Client: My target is a GAF domain-containing protein from Rhodobacterales: MFFADLHEDVGGRLFTITVLDRQAGLARRVYSSDPEAYPVSGTKPMAQGAWTQMVIDRGETFVANTVAEFAIYFADHALIESLGCKSALNMPILNDEQVIGTVNVLDEEHYFSPDRVRICQSAIRHRHKELIAVLQALAP

The starting design is a 75-residue minibinder: SKKTKAEIREFVSLFWPKYSKEISKALWSEGEEENREKLKKIFEVFKKEYKKEFGEDLQGFSFEDFEEVLFQFGV

Predicted structure:
Amino acid sequence: MFFADLHEDVGGRLFTITVLDRQAGLARRVYSSDPEAYPVSGTKPMAQGAWTQMVIDRGETFVANTVAEFAIYFADHALIESLGCKSALNMPILNDEQVIGTVNVLDEEHYFSPDRVRICQSAIRHRHKELIAVLQALAP
Amino acid sequence: SKKTKAEIREFVSLFWPKYSKEISKALWSEGEEENREKLKKIFEVFKKEYKKEFGEDLQGFSFEDFEEVLFQFGV
Repeated sequence: MFFADLHEDVGGRLFTITVLDRQAGLARRVYSSDPEAYPVSGTKPMAQGAWTQMVIDRGETFVANTVAEFAIYFADHALIESLGCKSALNMPILNDEQVIGTVNVLDEEHYFSPDRVRICQSAIRHRHKELIAVLQALAP
Repeated sequence: SKKTKAEIREFVSLFWPKYSKEISKALWSEGEEENREKLKKIFEVFKKEYKKEFGEDLQGFSFEDFEEVLFQFGV
């Protein structure tokens, strides 16, 4: 209910939300707009590398507007493309200056202009307190 | 083998859509041990697909290399 409403506000052809257990080093997808391709289920180890350093460690928003750009970071880039997605946005969700989850939005090539990113970020800020509460309740 | 790890990583990306449900079940298992057990089975399938595609046994790419690649997604 809440996540579907958030998806409607944020947009995106493909929309997922991940919550983190940083102490255990685990991630859990808690919402997916395409559960066949990207199911909601148990946990996975958090990846290591440049993406995690950027998004998780530093709390920076990641934007890639072509498949070539995100293929550097995402091993599932062919699956993403097969779903009609050629751009990606990862918005870290911070609580007390620590990333506790991400909102992940994917769409057509060049969808994430600076203006689009600001719109998506604004939608998240509007619901920030509620989002934090829900993510904390779903954290492993 | 003459293939680099980067070239083999690219074959993982082509392999992924064909086995996406199995990969998802393995990656989002209810624990690290269950996760690794399922991933090892998928790695055996990957080795078979590699041999089918390239006519040679996979070399220079361990299960740990395969596992690390599969953790790298942002969806």

How does it sit?

Consultant: All structures and binding effects here are computed, not measured, and may be mistaken. The binder's first helix lays S13, W16 and P17 along target residues A75 to L79. Binder W28 rests between the target's A27 to R29 strand and S41 to K44 loop. The binder's tail ends with V75 against target L14, T16, Y38, I80 and L106.

Client: Does binding rise after F73T?

Consultant: Yes, predicted binding rises greatly. In the tail, phenylalanine lay against target K44 and D76; threonine hydrogen-bonds to D76, and binder S13 and S24 gain bonds to the target backbone. A small polar residue seems to suit these charged neighbours. This candidate becomes the parent, the base for further changes.

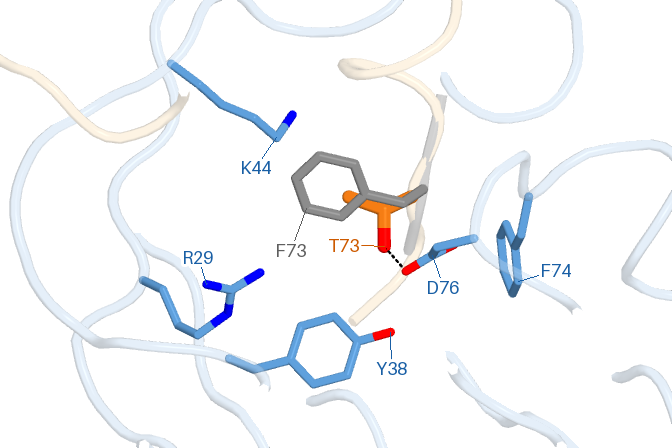
F73T near target K44 and D76, with the old side chain gray, the new orange and target residues blue. Each close-up shows one of several predicted models, with close polar atoms joined by dashes; only those that persist from model to model count as bonds in the text.

Client: Does V75Q hurt binding?

Consultant: No, predicted binding is essentially unchanged. Glutamine keeps target Y38, I80 and L106, trading L14 and T16 for F74 and a hydrogen bond to D76. Binder T73 loses its own D76 bond, so the exchanges may cancel. Valine stays.

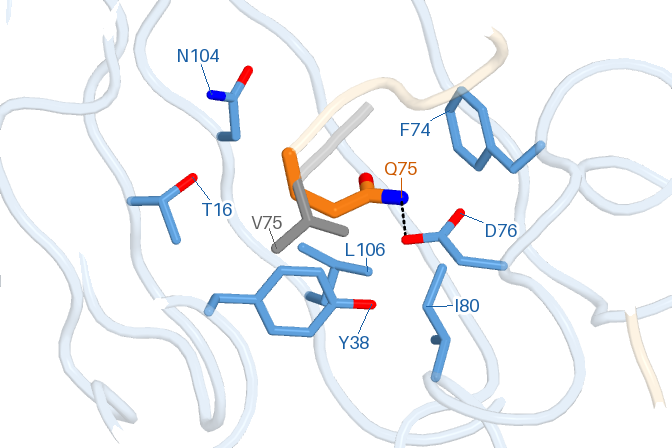
V75Q among target Y38, F74, D76, I80 and L106.

Client: If we make S20A, do we lose affinity?

Consultant: Yes, predicted affinity falls. Either residue touches target L79 from the first helix, so the contacts don't explain the loss. Serine stays.

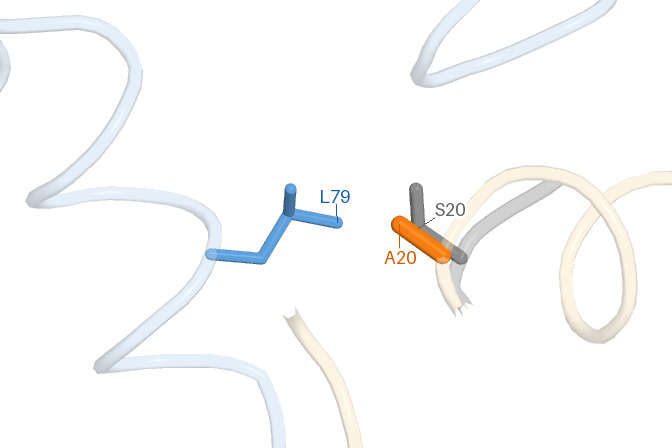
S20A beside target L79.

Client: Is S24L a gain or a loss, in your view?

Consultant: A predicted loss. Leucine touches target Y38 and P39 from the first helix, but cannot make serine's hydrogen bond to the target's A37 backbone. Extra nonpolar contact seems a poor substitute.

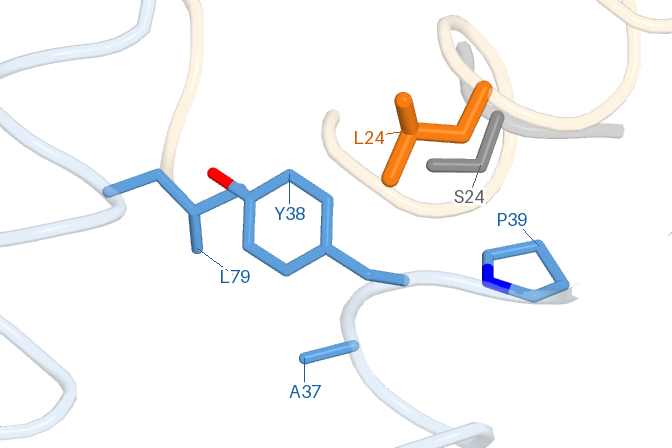
S24L near target A37, Y38 and P39.

Client: Tell me whether binding rises after W16K.

Consultant: No, it is predicted to fall sharply. Tryptophan covers target A75 and D76 from the first helix, and its broad ring probably helps seat the binder. The lysine candidate cannot be placed reliably, leaving its contacts unknown.

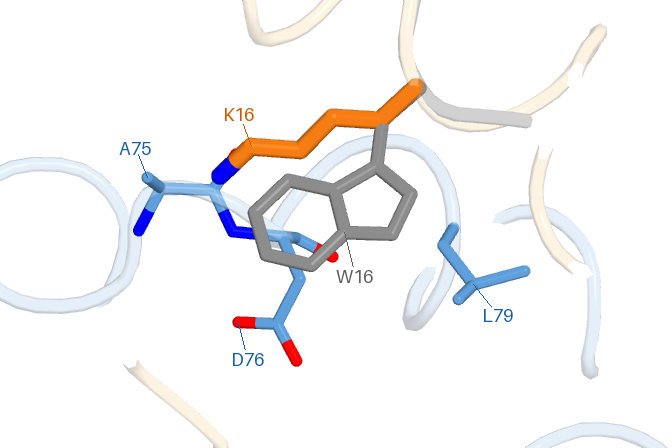
W16K, overlaid on the parent's pose, near target A75, D76 and L79.

Client: Does F71Y hurt binding?

Consultant: No, modelled binding holds. Both rings reach from the third helix to target P45 and A47, and the backbone bond to target K44 persists. The hydroxyl appears to add little, and phenylalanine stays.

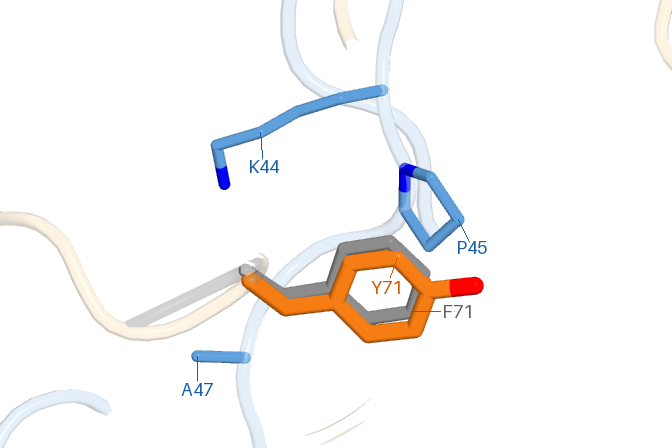
F71Y beside target K44, P45 and A47.

Client: With S24R, do we lose affinity?

Consultant: Yes, computed affinity drops. Arginine keeps target P39 but, like leucine, loses the A37 bond, which may explain both results. Binder S20 also leaves target L79.

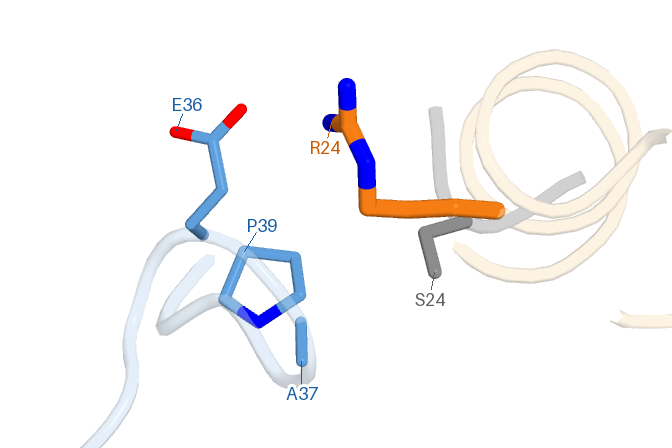
S24R near target E36, A37 and P39.

Client: Would you call K21L a gain or a loss?

Consultant: A loss, as modelled. This first-helix lysine forms a salt bridge with target E36, which leucine only grazes. The missing charge pair is the likely cost, though binder W28 also loses target R28 and T43.

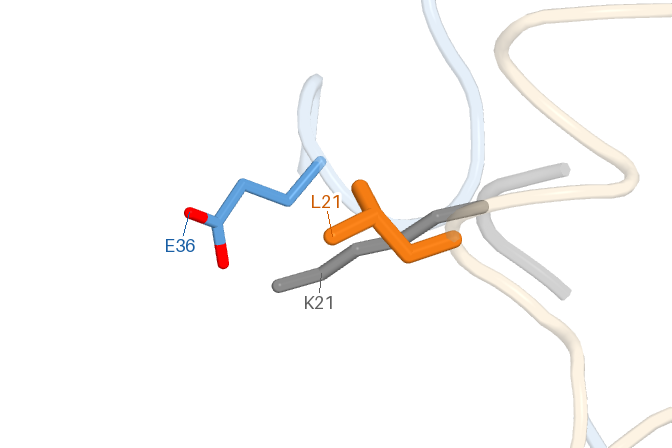
K21L beside target E36.

Client: Does binding rise after L14F?

Consultant: No, it stays flat in the prediction. On the first helix, phenylalanine rests against target A78, which leucine hardly reached, but so small a surface may offer little. Leucine stays.

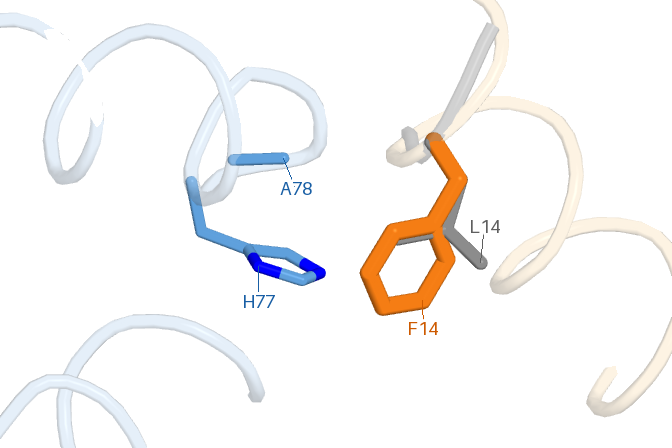
L14F near target H77 and A78.

Client: Does S24Q hurt binding?

Consultant: No, it is predicted to help. Glutamine's amide preserves the bond to the target's A37 backbone, and contact with P39 remains. Binder S29 gains a backbone bond to target T43, but neutral candidates had that too, so perhaps glutamine's reach simply fits better. This becomes the parent.

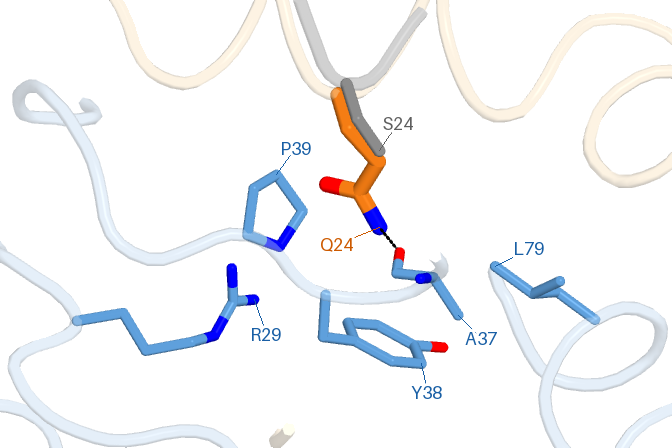
S24Q near target A37, Y38 and P39.

Client: If we make L27E, do we lose affinity?

Consultant: No, predicted affinity is kept. At the first helix's end, leucine met target K44, whereas glutamate only brushes G42 and T43. Binder Q24 gains a hydrogen bond to target R29, possibly offsetting lost packing here and around binder W28. Leucine stays.

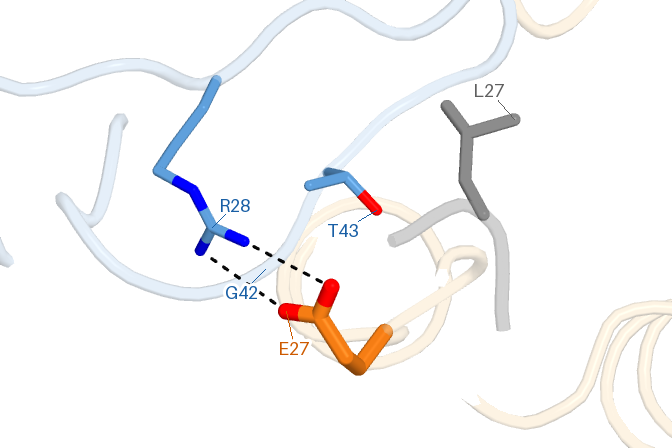
L27E near target R28, G42 and T43, with the parent overlaid on the new pose.

Client: Is N35R a gain or a loss?

Consultant: A predicted gain. This second-helix position exchanges a hydrogen bond to the target's T43 backbone for contact with P45. Arginine's long hydrocarbon stem plausibly suits the proline ring. This candidate is now the parent.

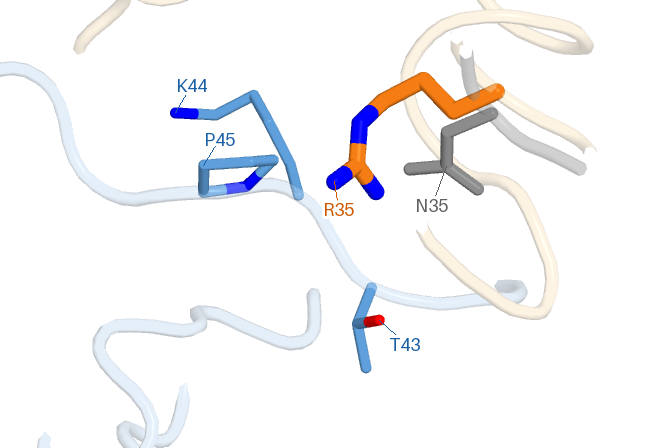
N35R beside target T43, K44 and P45.

Client: Tell me whether binding rises after S13I.

Consultant: No, modelled binding falls steeply. Serine hydrogen-bonds to target H77 and the A75 backbone; isoleucine touches both but bonds to neither. Binder R9 and E10 also lose bonds to target A71 and H77, respectively, suggesting that the bulk disturbs a polar network.

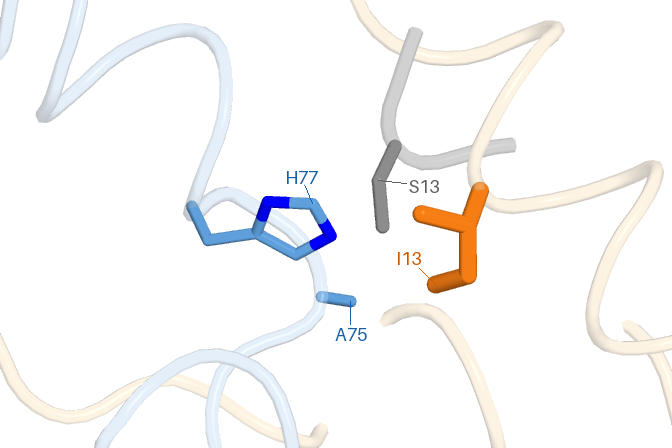
S13I beside target A75 and H77.

Client: Does R35V hurt binding?

Consultant: Yes, badly, by prediction. Valine loses target P45 and finds no lasting contact, probably lacking both arginine's reach and asparagine's hydrogen bonding. Binder L27 and S29 also lose their contacts with that target loop.

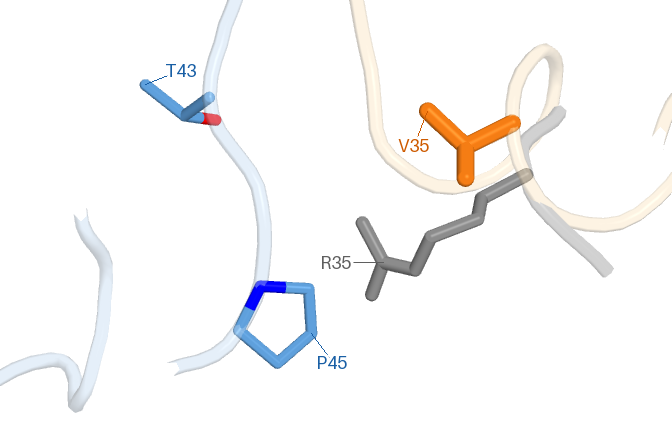
R35V near target T43 and P45.

Client: Would F71D cost us affinity?

Consultant: Yes, expected affinity falls. Aspartate keeps target A47 but loses P45 and the backbone bond to K44. Since tyrosine was tolerated, this patch seems to prefer a ring to a short, charged group.

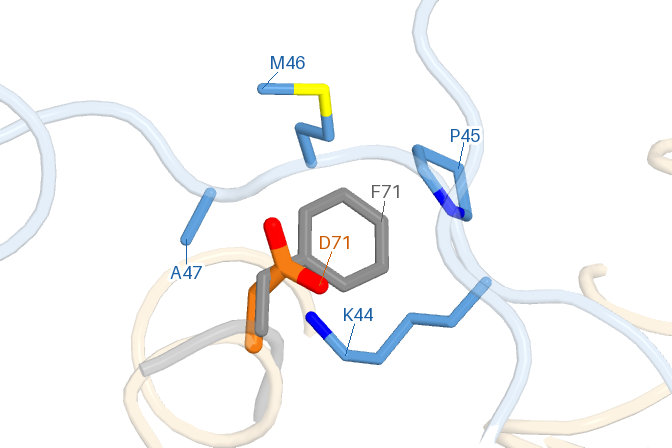
F71D beside target K44, P45 and A47.

Client: Is Q24A a gain or a loss, in your view?

Consultant: A computed loss. Alanine still touches target P39 but cannot bond to the A37 backbone. That bond separates serine and glutamine from all three poorer residues here, so it probably matters.

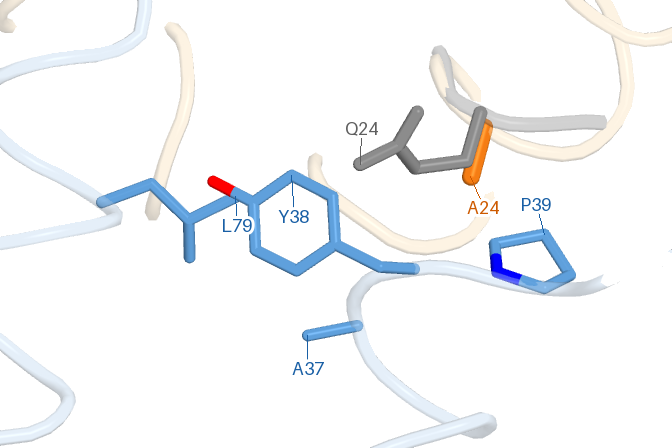
Q24A near target A37 and P39.

Client: Does binding rise after Q72F?

Consultant: No, predicted binding stays level. This tail residue holds target A75 backbone to backbone with either side chain. Phenylalanine adds contact with target A47 and Q48, while binder R9 loses its bond to target A71. Glutamine stays.

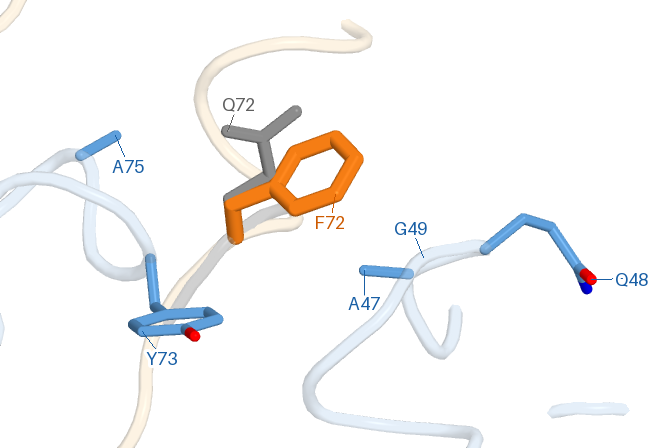
Q72F near target A47, Q48 and A75.

Client: Does R9T hurt binding?

Consultant: No, computed binding is about the same. Threonine gives up this first-helix arginine's bonds to the target's A71 and I72 backbone and its contact with A75. These may be dispensable, or offset by a new bond from binder Q72 to target Q48. Arginine stays.

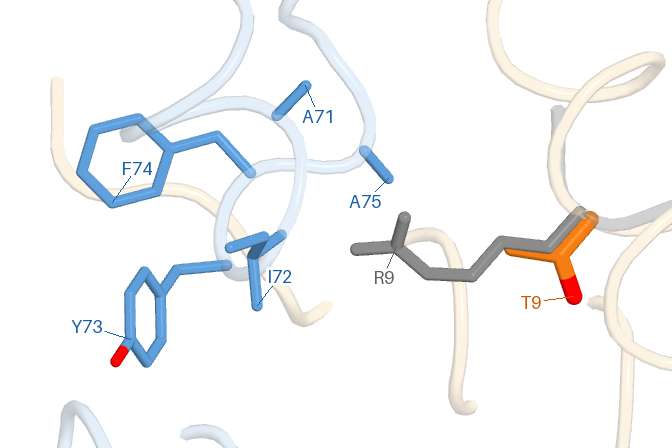
R9T near target A71, I72 and A75.

Client: If we make T73K, do we lose affinity?

Consultant: Yes, predicted affinity falls sharply. In this parent, threonine only skims target K44, F74 and D76. Lysine bonds with target K44 and I72 and touches Y73 and A75, but binder R9 and E10 each lose a hydrogen bond. Like phenylalanine, it may be too large to fit without shifting the interface.

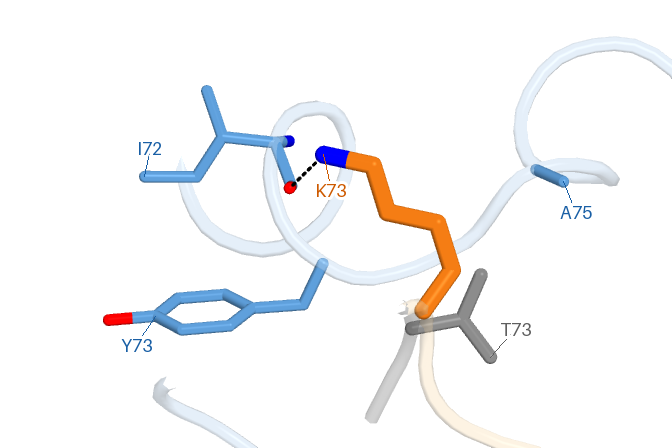
T73K near target I72, Y73 and A75, with the parent overlaid on the new pose.

Client: Which candidate is best overall?

Consultant: The one carrying F73T, S24Q and N35R, predicted to bind far better than the start, with a confidently modelled interface: SKKTKAEIREFVSLFWPKYSKEIQKALWSEGEEERREKLKKIFEVFKKEYKKEFGEDLQGFSFEDFEEVLFQTGV

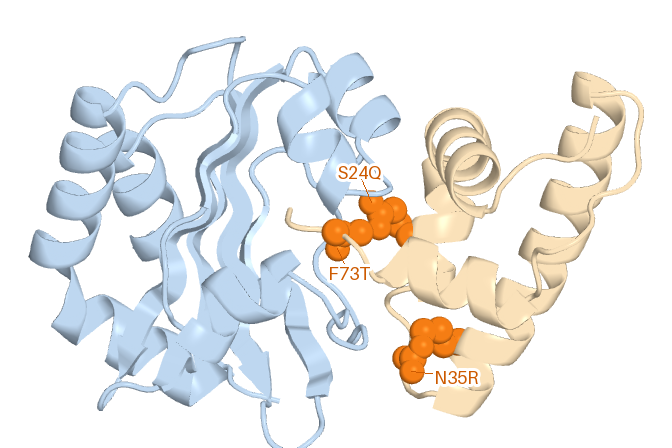
The final complex, target pale blue and binder pale orange, with F73T, S24Q and N35R as orange spheres.

Client: What does this target want from a binder?

Consultant: Along the first helix, the predictions favor a small hydrogen-bonding residue at 13, tryptophan at 16 and serine at 20, facing target A75 to L79. They favor a positive charge at 21 for target E36, and a hydrogen-bond donor at 24, preferably glutamine, for the target's A37 backbone. Around target P45, they prefer a long side chain at binder 35 and an aromatic ring at 71, while binder 73 does best small and polar. Binder W28 makes broad contact but was never varied.

Binder positions 9, 14, 27, 72 and 75 each tolerate the one replacement tried. The predictions argue against bulk at 13 or 73, removing the rings at 16 or 71, shortening 35, and trading the polar partnerships at 21 or 24 for nonpolar side chains.